The starting design was a 75-residue minibinder of four helices, set against a PEP-CTERM protein-sorting domain-containing protein from Haliscomenobacter. All structures and binding effects described here were predicted by computation, and none was measured in a laboratory.

Target sequence, possibly one domain of the protein: MLYHYPFPSKLKWMSHAFQRGYQFLDEGGQYMGKMQFSTFGKKIQSELNGVVVNFKLQGVFIHKVLISDENEEELGNIQLRLFGKSTIYLNSGEVYFWKRKNIFNTRWQIIRDLPNTDDDPISIEYQYLYRFVQESGEIELLEESSQSELITLIGFFLGMYFVRQRRKQG

Starting binder: DEEEDEVILYQLRGAIRYLEEVIAELIEEGEEEYKELIEGYRRLLEFLKNNPSREEIKELAEMDIDEAIDYVREQ

Structure prediction before any mutation:
Amino acid sequence: MLYHYPFPSKLKWMSHAFQRGYQFLDEGGQYMGKMQFSTFGKKIQSELNGVVVNFKLQGVFIHKVLISDENEEELGNIQLRLFGKSTIYLNSGEVYFWKRKNIFNTRWQIIRDLPNTDDDPISIEYQYLYRFVQESGEIELLEESSQSELITLIGFFLGMYFVRQRRKQG
Amino acid sequence: DEEEDEVILYQLRGAIRYLEEVIAELIEEGEEEYKELIEGYRRLLEFLKNNPSREEIKELAEMDIDEAIDYVREQ
């Protein structure tokens, strides 16, 4: 976390014109980070506001994603589900859900799992726009967290993972 | 606009595949337990397969899934 450059509550993102990757910008267009899928899409490298997060898809019929830092030390894992919500287990002890908001997957959310409550707060909202084979959108952080960069990258990865899965079958 | 038509068709195809997969998974997990949810998703799936208008697709994109099910029940 960078104390001299506070993490904004709103980001823009877009796909690279000639690469298998995405970049993140603040509202003023300043570079904030990137995410890059490997050639076969099983390893994903990302960075946001100086925080490095890597994802590794496990198995042929993938049900689990490993989350690691720049030194390949485990930060948590994701249990993937097509129906309902996917669960994000962080080694810090925190649990989040990823949930598709509409049937087109043009909006999705990260939701924080709070014990002892029926109303889990929406932590981050994502918007996906597709135009001329160009992908872009916005990210809005609705909660402050010391792990905002990590959680933001996880929600973005899951959104892109599911979008890319639908492309393969179509 | 040809660009908008291509975007709409892409989104429609993706949503249809999603609903088919979710319905199949719900049936395998417990058809009786998820009976009402399966019926809602089937209704939404049938609506999408019957060539909804551009306006209907744009309205559905602004709804969550529960709202979308209610919307198609009123149509």

Residues numbered up to 75 below are the binder's, and all higher numbers are the target's. Helix 1 ran across the site, meeting target Y130, R131 and F132 near its start, I103 and F104 midway, and L82 and F83 near its end. The other helices gathered around the loop bearing I103 and F104. Salt bridges joined binder glutamates to target R81, R107, R131 and R166.

## Round 1

Y10A+Q11M+R17I altered helix 1, where Y10 lay against Y130 and hydrogen-bonded to R167, Q11 touched F104, and R17 touched Q169. Given these substitutions, the variant was expected to equal the baseline, still the starting design, and it was not kept. A10 retained Y130 but lost the hydrogen bond, M11 reached both F104 and Y130, and I17 met R166 and Q169. Gains and losses may have cancelled.

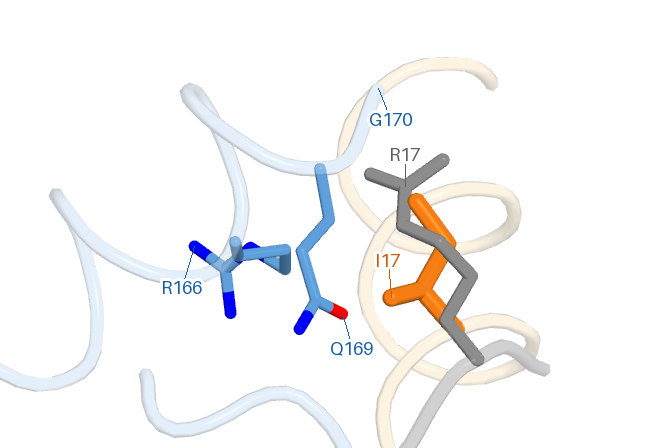
R17I near target R166, Q169 and G170, with the old side chain gray, the new one orange and target residues blue. The close-ups each come from a single predicted structure, whose polar contacts are dashed; only those that persist from model to model count as bonds in the text.

## Round 2

Y10T+V22I+E25L replaced the tyrosine contacting Y130 and R167, the valine against L82 and F83, and the glutamate against F83. The resulting binder was predicted to be looser than the baseline and was dropped. It could not be placed reliably on the target, so no contacts explained the loss.

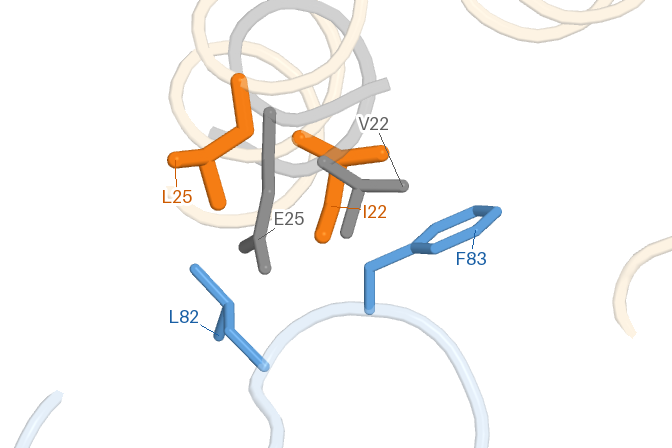
V22I and E25L beside target L82 and F83.

## Round 3

In L19V+L26F, L19 had no lasting target contact, while L26 rested on F83. The calculation flagged a possible affinity loss, and the baseline stood. The binding arrangement was too uncertain to read. Shrinking one leucine and enlarging another could have disturbed the binder's own packing, though that was conjecture.

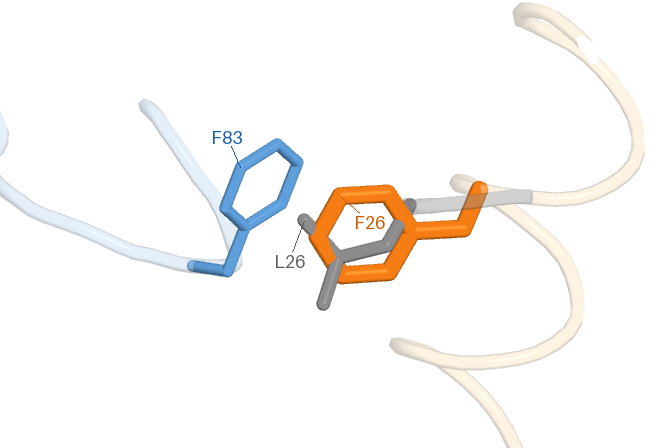
L26F beside target F83.

## Round 4

E29Y+E62Q changed the glutamates that paired with R81 and R107, respectively. The variant was expected to match the baseline and was not adopted. Y29 lay against R81, Q62 held no contact, and E25 gained hydrogen bonds to the backbone of L82 and F83. Both salt bridges seemed dispensable, as exposed ion pairs competing with water often are.

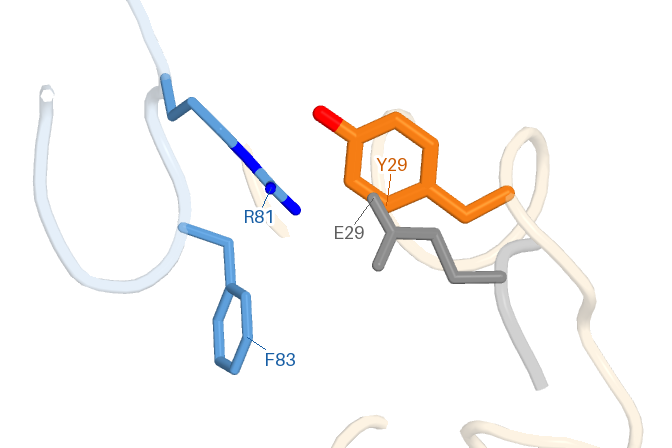
E29Y with target R81 and F83.

## Round 5

E21D+A61D involved E21, which formed a salt bridge with R166, and A61, which touched F104 and made a backbone hydrogen bond with N102. This binder was modelled as tighter and became the baseline.

D21 kept the salt bridge. D61 preserved alanine's contacts and added hydrogen bonds with N102, T106 and the backbone of R107, while Y18 and L19 settled against I103. A short carboxylate can anchor a loop's polar groups with little loss of flexibility, making D61 a plausible contributor, although it was not tested alone.

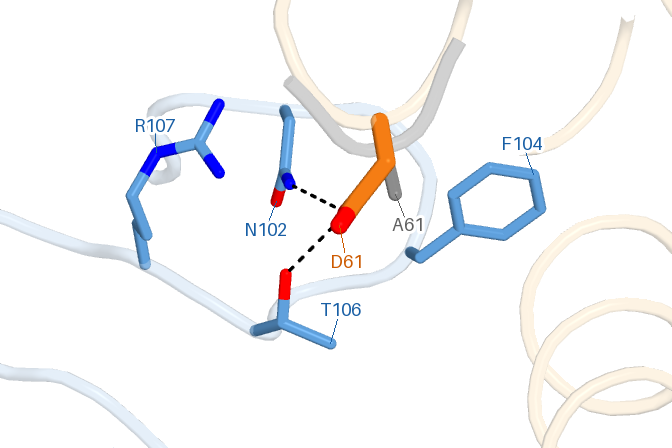
A61D among target N102, F104, T106 and R107.

## Round 6

Q11M+A68S changed a glutamine resting on F104 and an alanine without a stable target contact. The prediction indicated a large affinity gain, and both substitutions entered the baseline.

M11 spanned F104 and Y130, V7 gained R131, and S68 stayed clear of the target. Flexible, nonpolar methionine suits a space between aromatic rings. Yet Q11M had brought no net benefit in round 1, so its partners there may have masked it, or the gain may have depended on S68 or the round 5 substitutions.

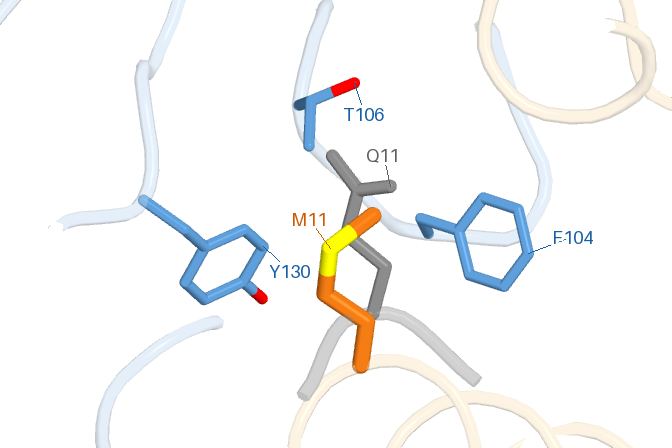
Q11M with target F104, T106 and Y130.

## Round 7

D21E+D61A restored two original residues. D21 now only grazed L82 and Q169, whereas D61 was bonded to N102, T106 and R107. With this reversal, the variant was expected to fall short of the baseline, and both aspartates stayed.

E21 regained the R166 salt bridge, but A61 lacked aspartate's extra hydrogen bonds, and Y18 and L19 left I103. A loss despite the recovered ion pair suggested that the network around position 61 mattered more.

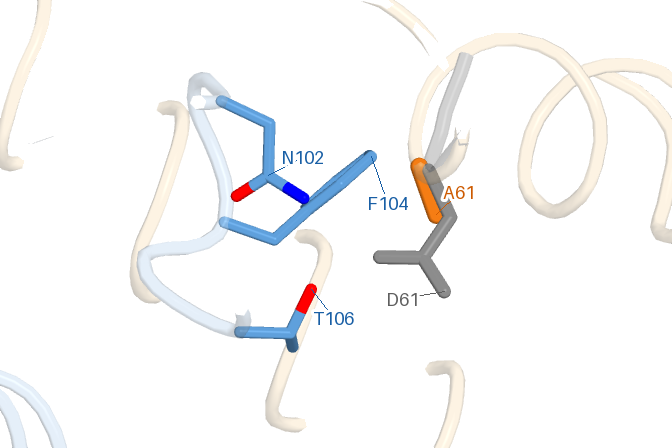
D61A with target N102, F104 and T106.

## Round 8

D21Y+E25W put aromatics in place of two acids at the edge of L82, with D21 also brushing Q169 and E25 brushing F83. The result was a looser binder in the prediction and was set aside. Y21 met L82 and W25 covered L82 and F83, but the V7 contact with R131 and the E29 salt bridge with R81 disappeared. The bulky rings may have shifted helix 1.

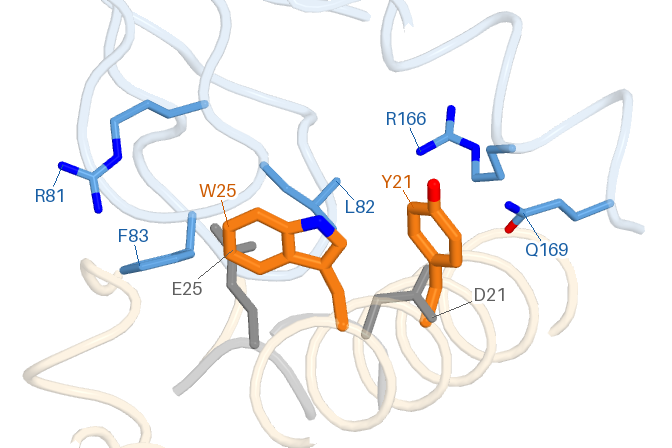
D21Y and E25W with target R81, L82, F83, R166 and Q169.

## Round 9

E6M+V7I lay early in helix 1, where E6 skimmed F132 and V7 contacted Y130 and R131. Affinity was computed to be about unchanged, and neither was kept. M6 rested on F132, and I7 had the same partners as valine. Extra nonpolar surface at this end apparently added little.

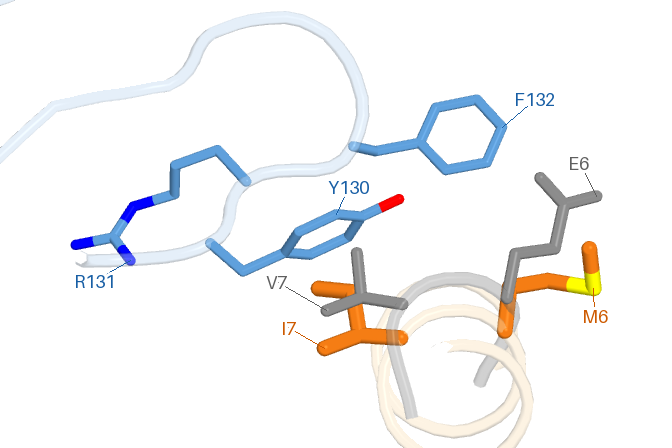
V7I and E6M beside target Y130, R131 and F132.

## Round 10

Y18D+I65S replaced two residues flanking R100. Y18 also touched L82 and I103, while I65 touched N102 and shared a backbone-to-backbone hydrogen bond with K101. The variant was expected to fall far short of the baseline and was rejected.

D18 formed salt bridges with R100 and R166, and S65 kept the backbone bond, but Y18's contacts with L82 and I103 were gone, and A15 and L19 lost I103. The new ion pairs probably could not repay the loss of nonpolar packing.

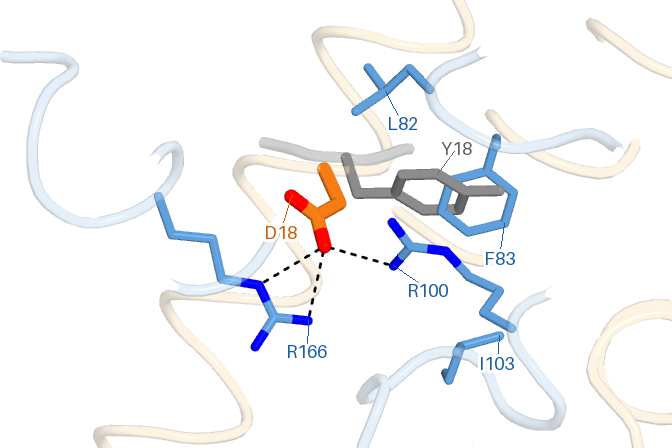
Y18D among target L82, F83, R100, I103 and R166.

## Round 11

R13K+L48R changed residues that lay just within reach of G170 and I103, respectively. The modelled binder was much looser, leaving the baseline in place. Neither new side chain held the target, and Y18 and L19 lost I103, although D64 gained salt bridges with K101 and R107. A charge at position 48 may have disrupted the nonpolar surroundings of I103, but R13K could not be excluded.

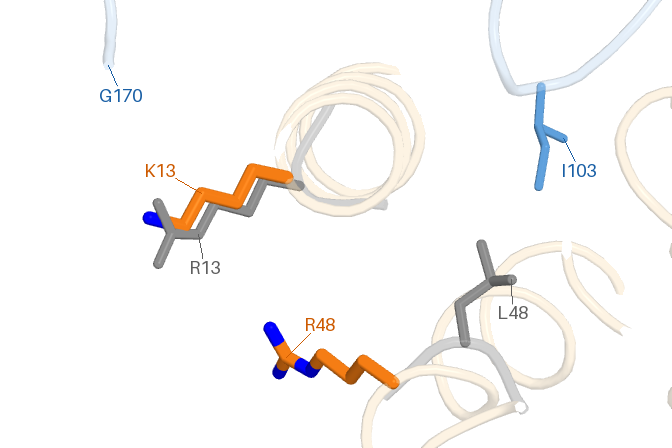
L48R and R13K with target I103 and G170.

## Round 12

R17Y+V22Y replaced an arginine hydrogen-bonded to Q169 and the valine nestled against L82 and F83. A large affinity loss was predicted, and the pair was discarded. Y17 lay against Q169, Y22 contacted only F83, Y18 moved from L82 to F83, and L26 lost F83. Tyrosine may have been too large for position 22, forcing its neighbors to rearrange.

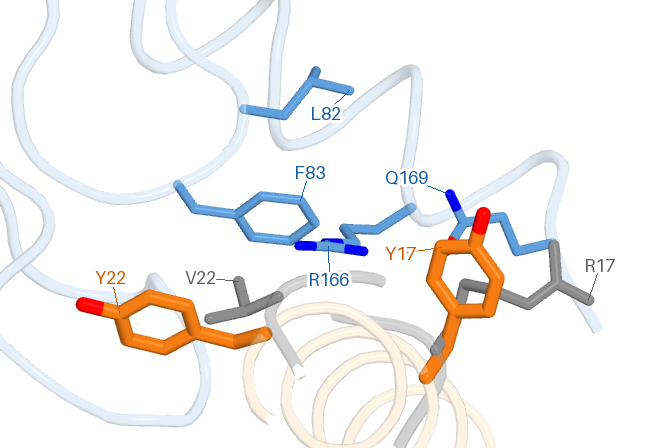
R17Y and V22Y with target L82, F83, R166 and Q169.

## Round 13

V7I+E20R+L37P combined changes to V7, against Y130 and R131, to E20, without a lasting contact, and to L37, against F83 from helix 2. The variant was expected to surpass the baseline, and all three were carried forward.

I7 kept only Y130, R20 did not engage the target, and P37 still touched F83. E25 gained packing with L82 and hydrogen bonds to the backbone of L82 and F83. Proline, which constrains a helix, may have reseated the binder around this loop, but no substitution was isolated.

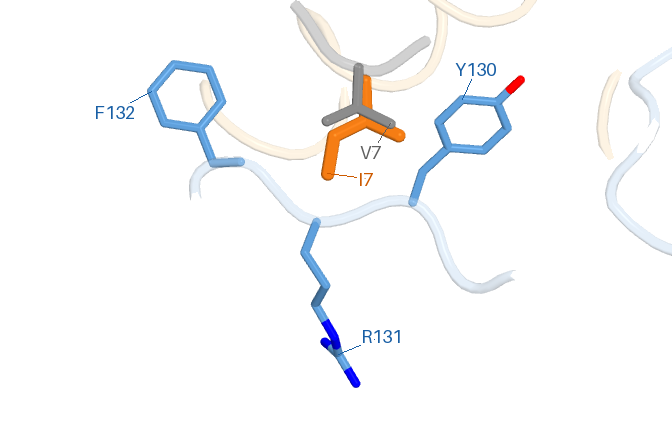
V7I beside target Y130, R131 and F132.

## Round 14

Y34M+I65R concerned Y34, which hydrogen-bonded to R81 and leaned on F83, and I65, which lay along R100, K101 and N102. This binder was computed to be far looser and was not retained.

M34 held no target contact. R65 turned to F83, giving up the backbone bond with K101, while Y18 and E25 lost their bonds to the L82 backbone. Repulsion from R100 and K101 may have redirected the arginine, and losing Y34's ring and hydroxyl may have added to the cost.

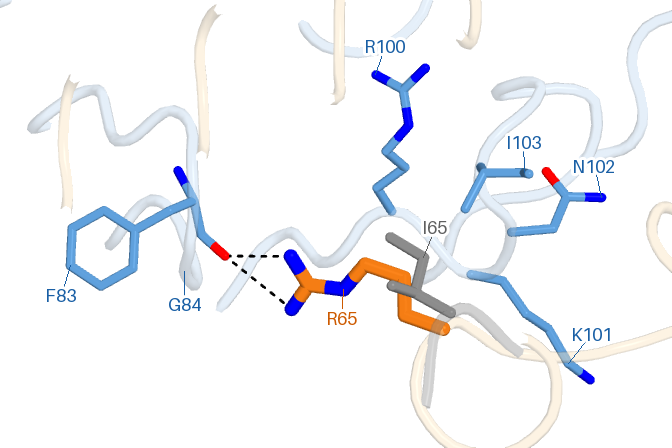
I65R with target F83, G84, R100, K101, N102 and I103.

## Round 15

I8L+R17I changed I8, which had no regular target partner, and R17, now lying against R166. The prediction flagged little change in affinity, so the baseline remained. L8 made no contact, and I17 touched Q169. Together with round 1, this suggested that position 17 did not need arginine.

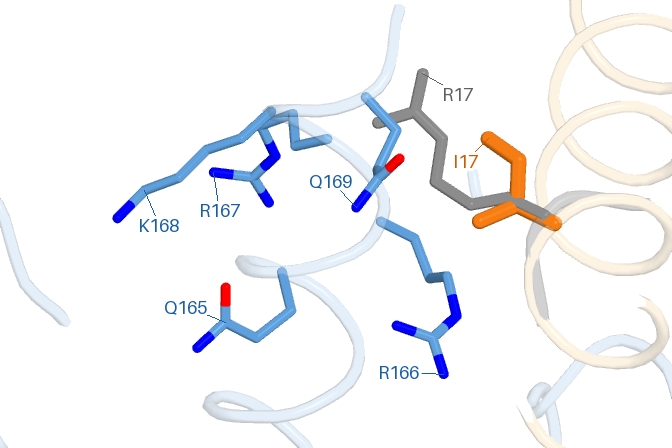
R17I beside target Q165, R166, R167, K168 and Q169.

## Round 16

E29D+K49E shortened the glutamate paired with R81 and reversed the charge of a lysine without stable target contacts. The variant was expected to bind about as well as the baseline and was not adopted. Neither D29 nor E49 engaged the target. As in round 4, the R81 salt bridge appeared expendable.

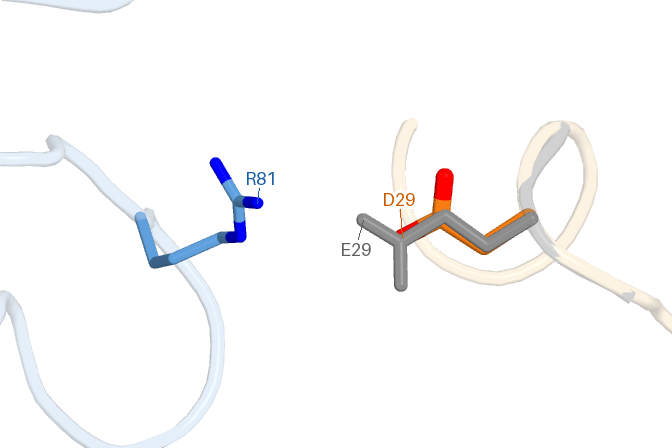
E29D near target R81.

## Round 17

E46A+N51G+E59L changed residues in helix 2, the following loop and helix 3, none in sustained contact with the target. The resulting binder was predicted to be about as tight as the baseline, which was retained. The replacements also stayed off the interface, consistent with the small effect.

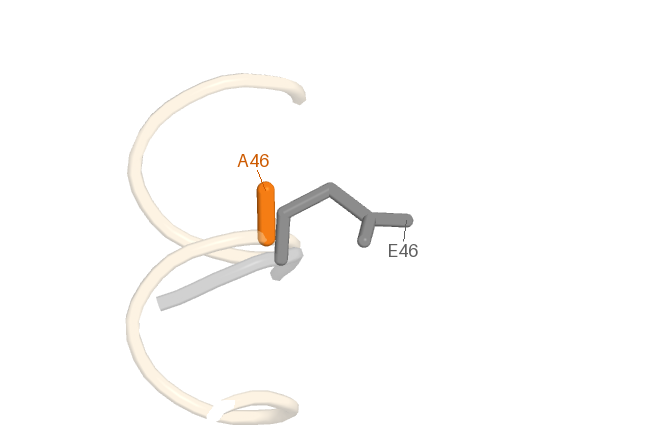
E46A, with no target residue close enough to be drawn.

## What the predictions favored

The best design came from round 13 and carried V7I+Q11M+E20R+E21D+L37P+A61D+A68S. It was predicted to bind far better than the start, with a confidently modelled interface.

Final binder: DEEEDEIILYMLRGAIRYLRDVIAELIEEGEEEYKEPIEGYRRLLEFLKNNPSREEIKELDEMDIDESIDYVREQ

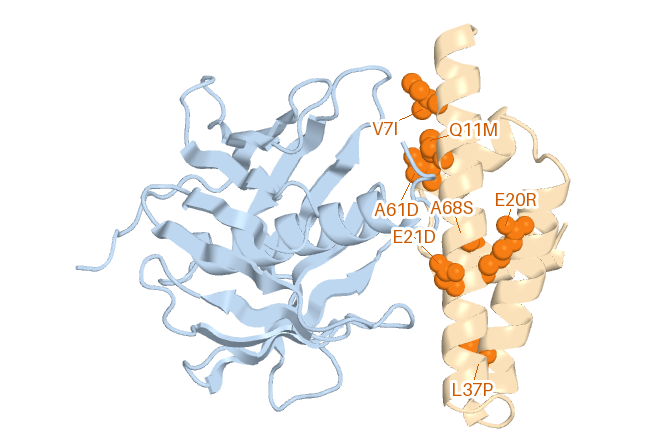
The final complex, with the target pale blue, the binder pale orange and side chains differing from the start as orange spheres.

The predictions favored a close nonpolar fit around two target loops. At I103 and F104, this meant methionine at binder position 11, reaching across to Y130, a small A15, an aromatic Y18 and the aliphatic L19, L44, I57 and L60. Aspartate at 61 supplied hydrogen bonds to N102 and T106, and I65 packed along R100 and N102 while bonding to the K101 backbone. At L82 and F83, the preferred arrangement had a compact V22 with L26, Y34, P37 and Y41 around it, and E25 bonding to the loop backbone.

Because substitutions came in groups, the warnings for single positions remained inferences. The predictions disfavored large aromatics at 21, 22, 25 and 26, charge at 18 and 48, and serine or arginine in place of I65. Salt bridges from 29 and 62 appeared optional, and new ones did not rescue designs that lost their packing around I103.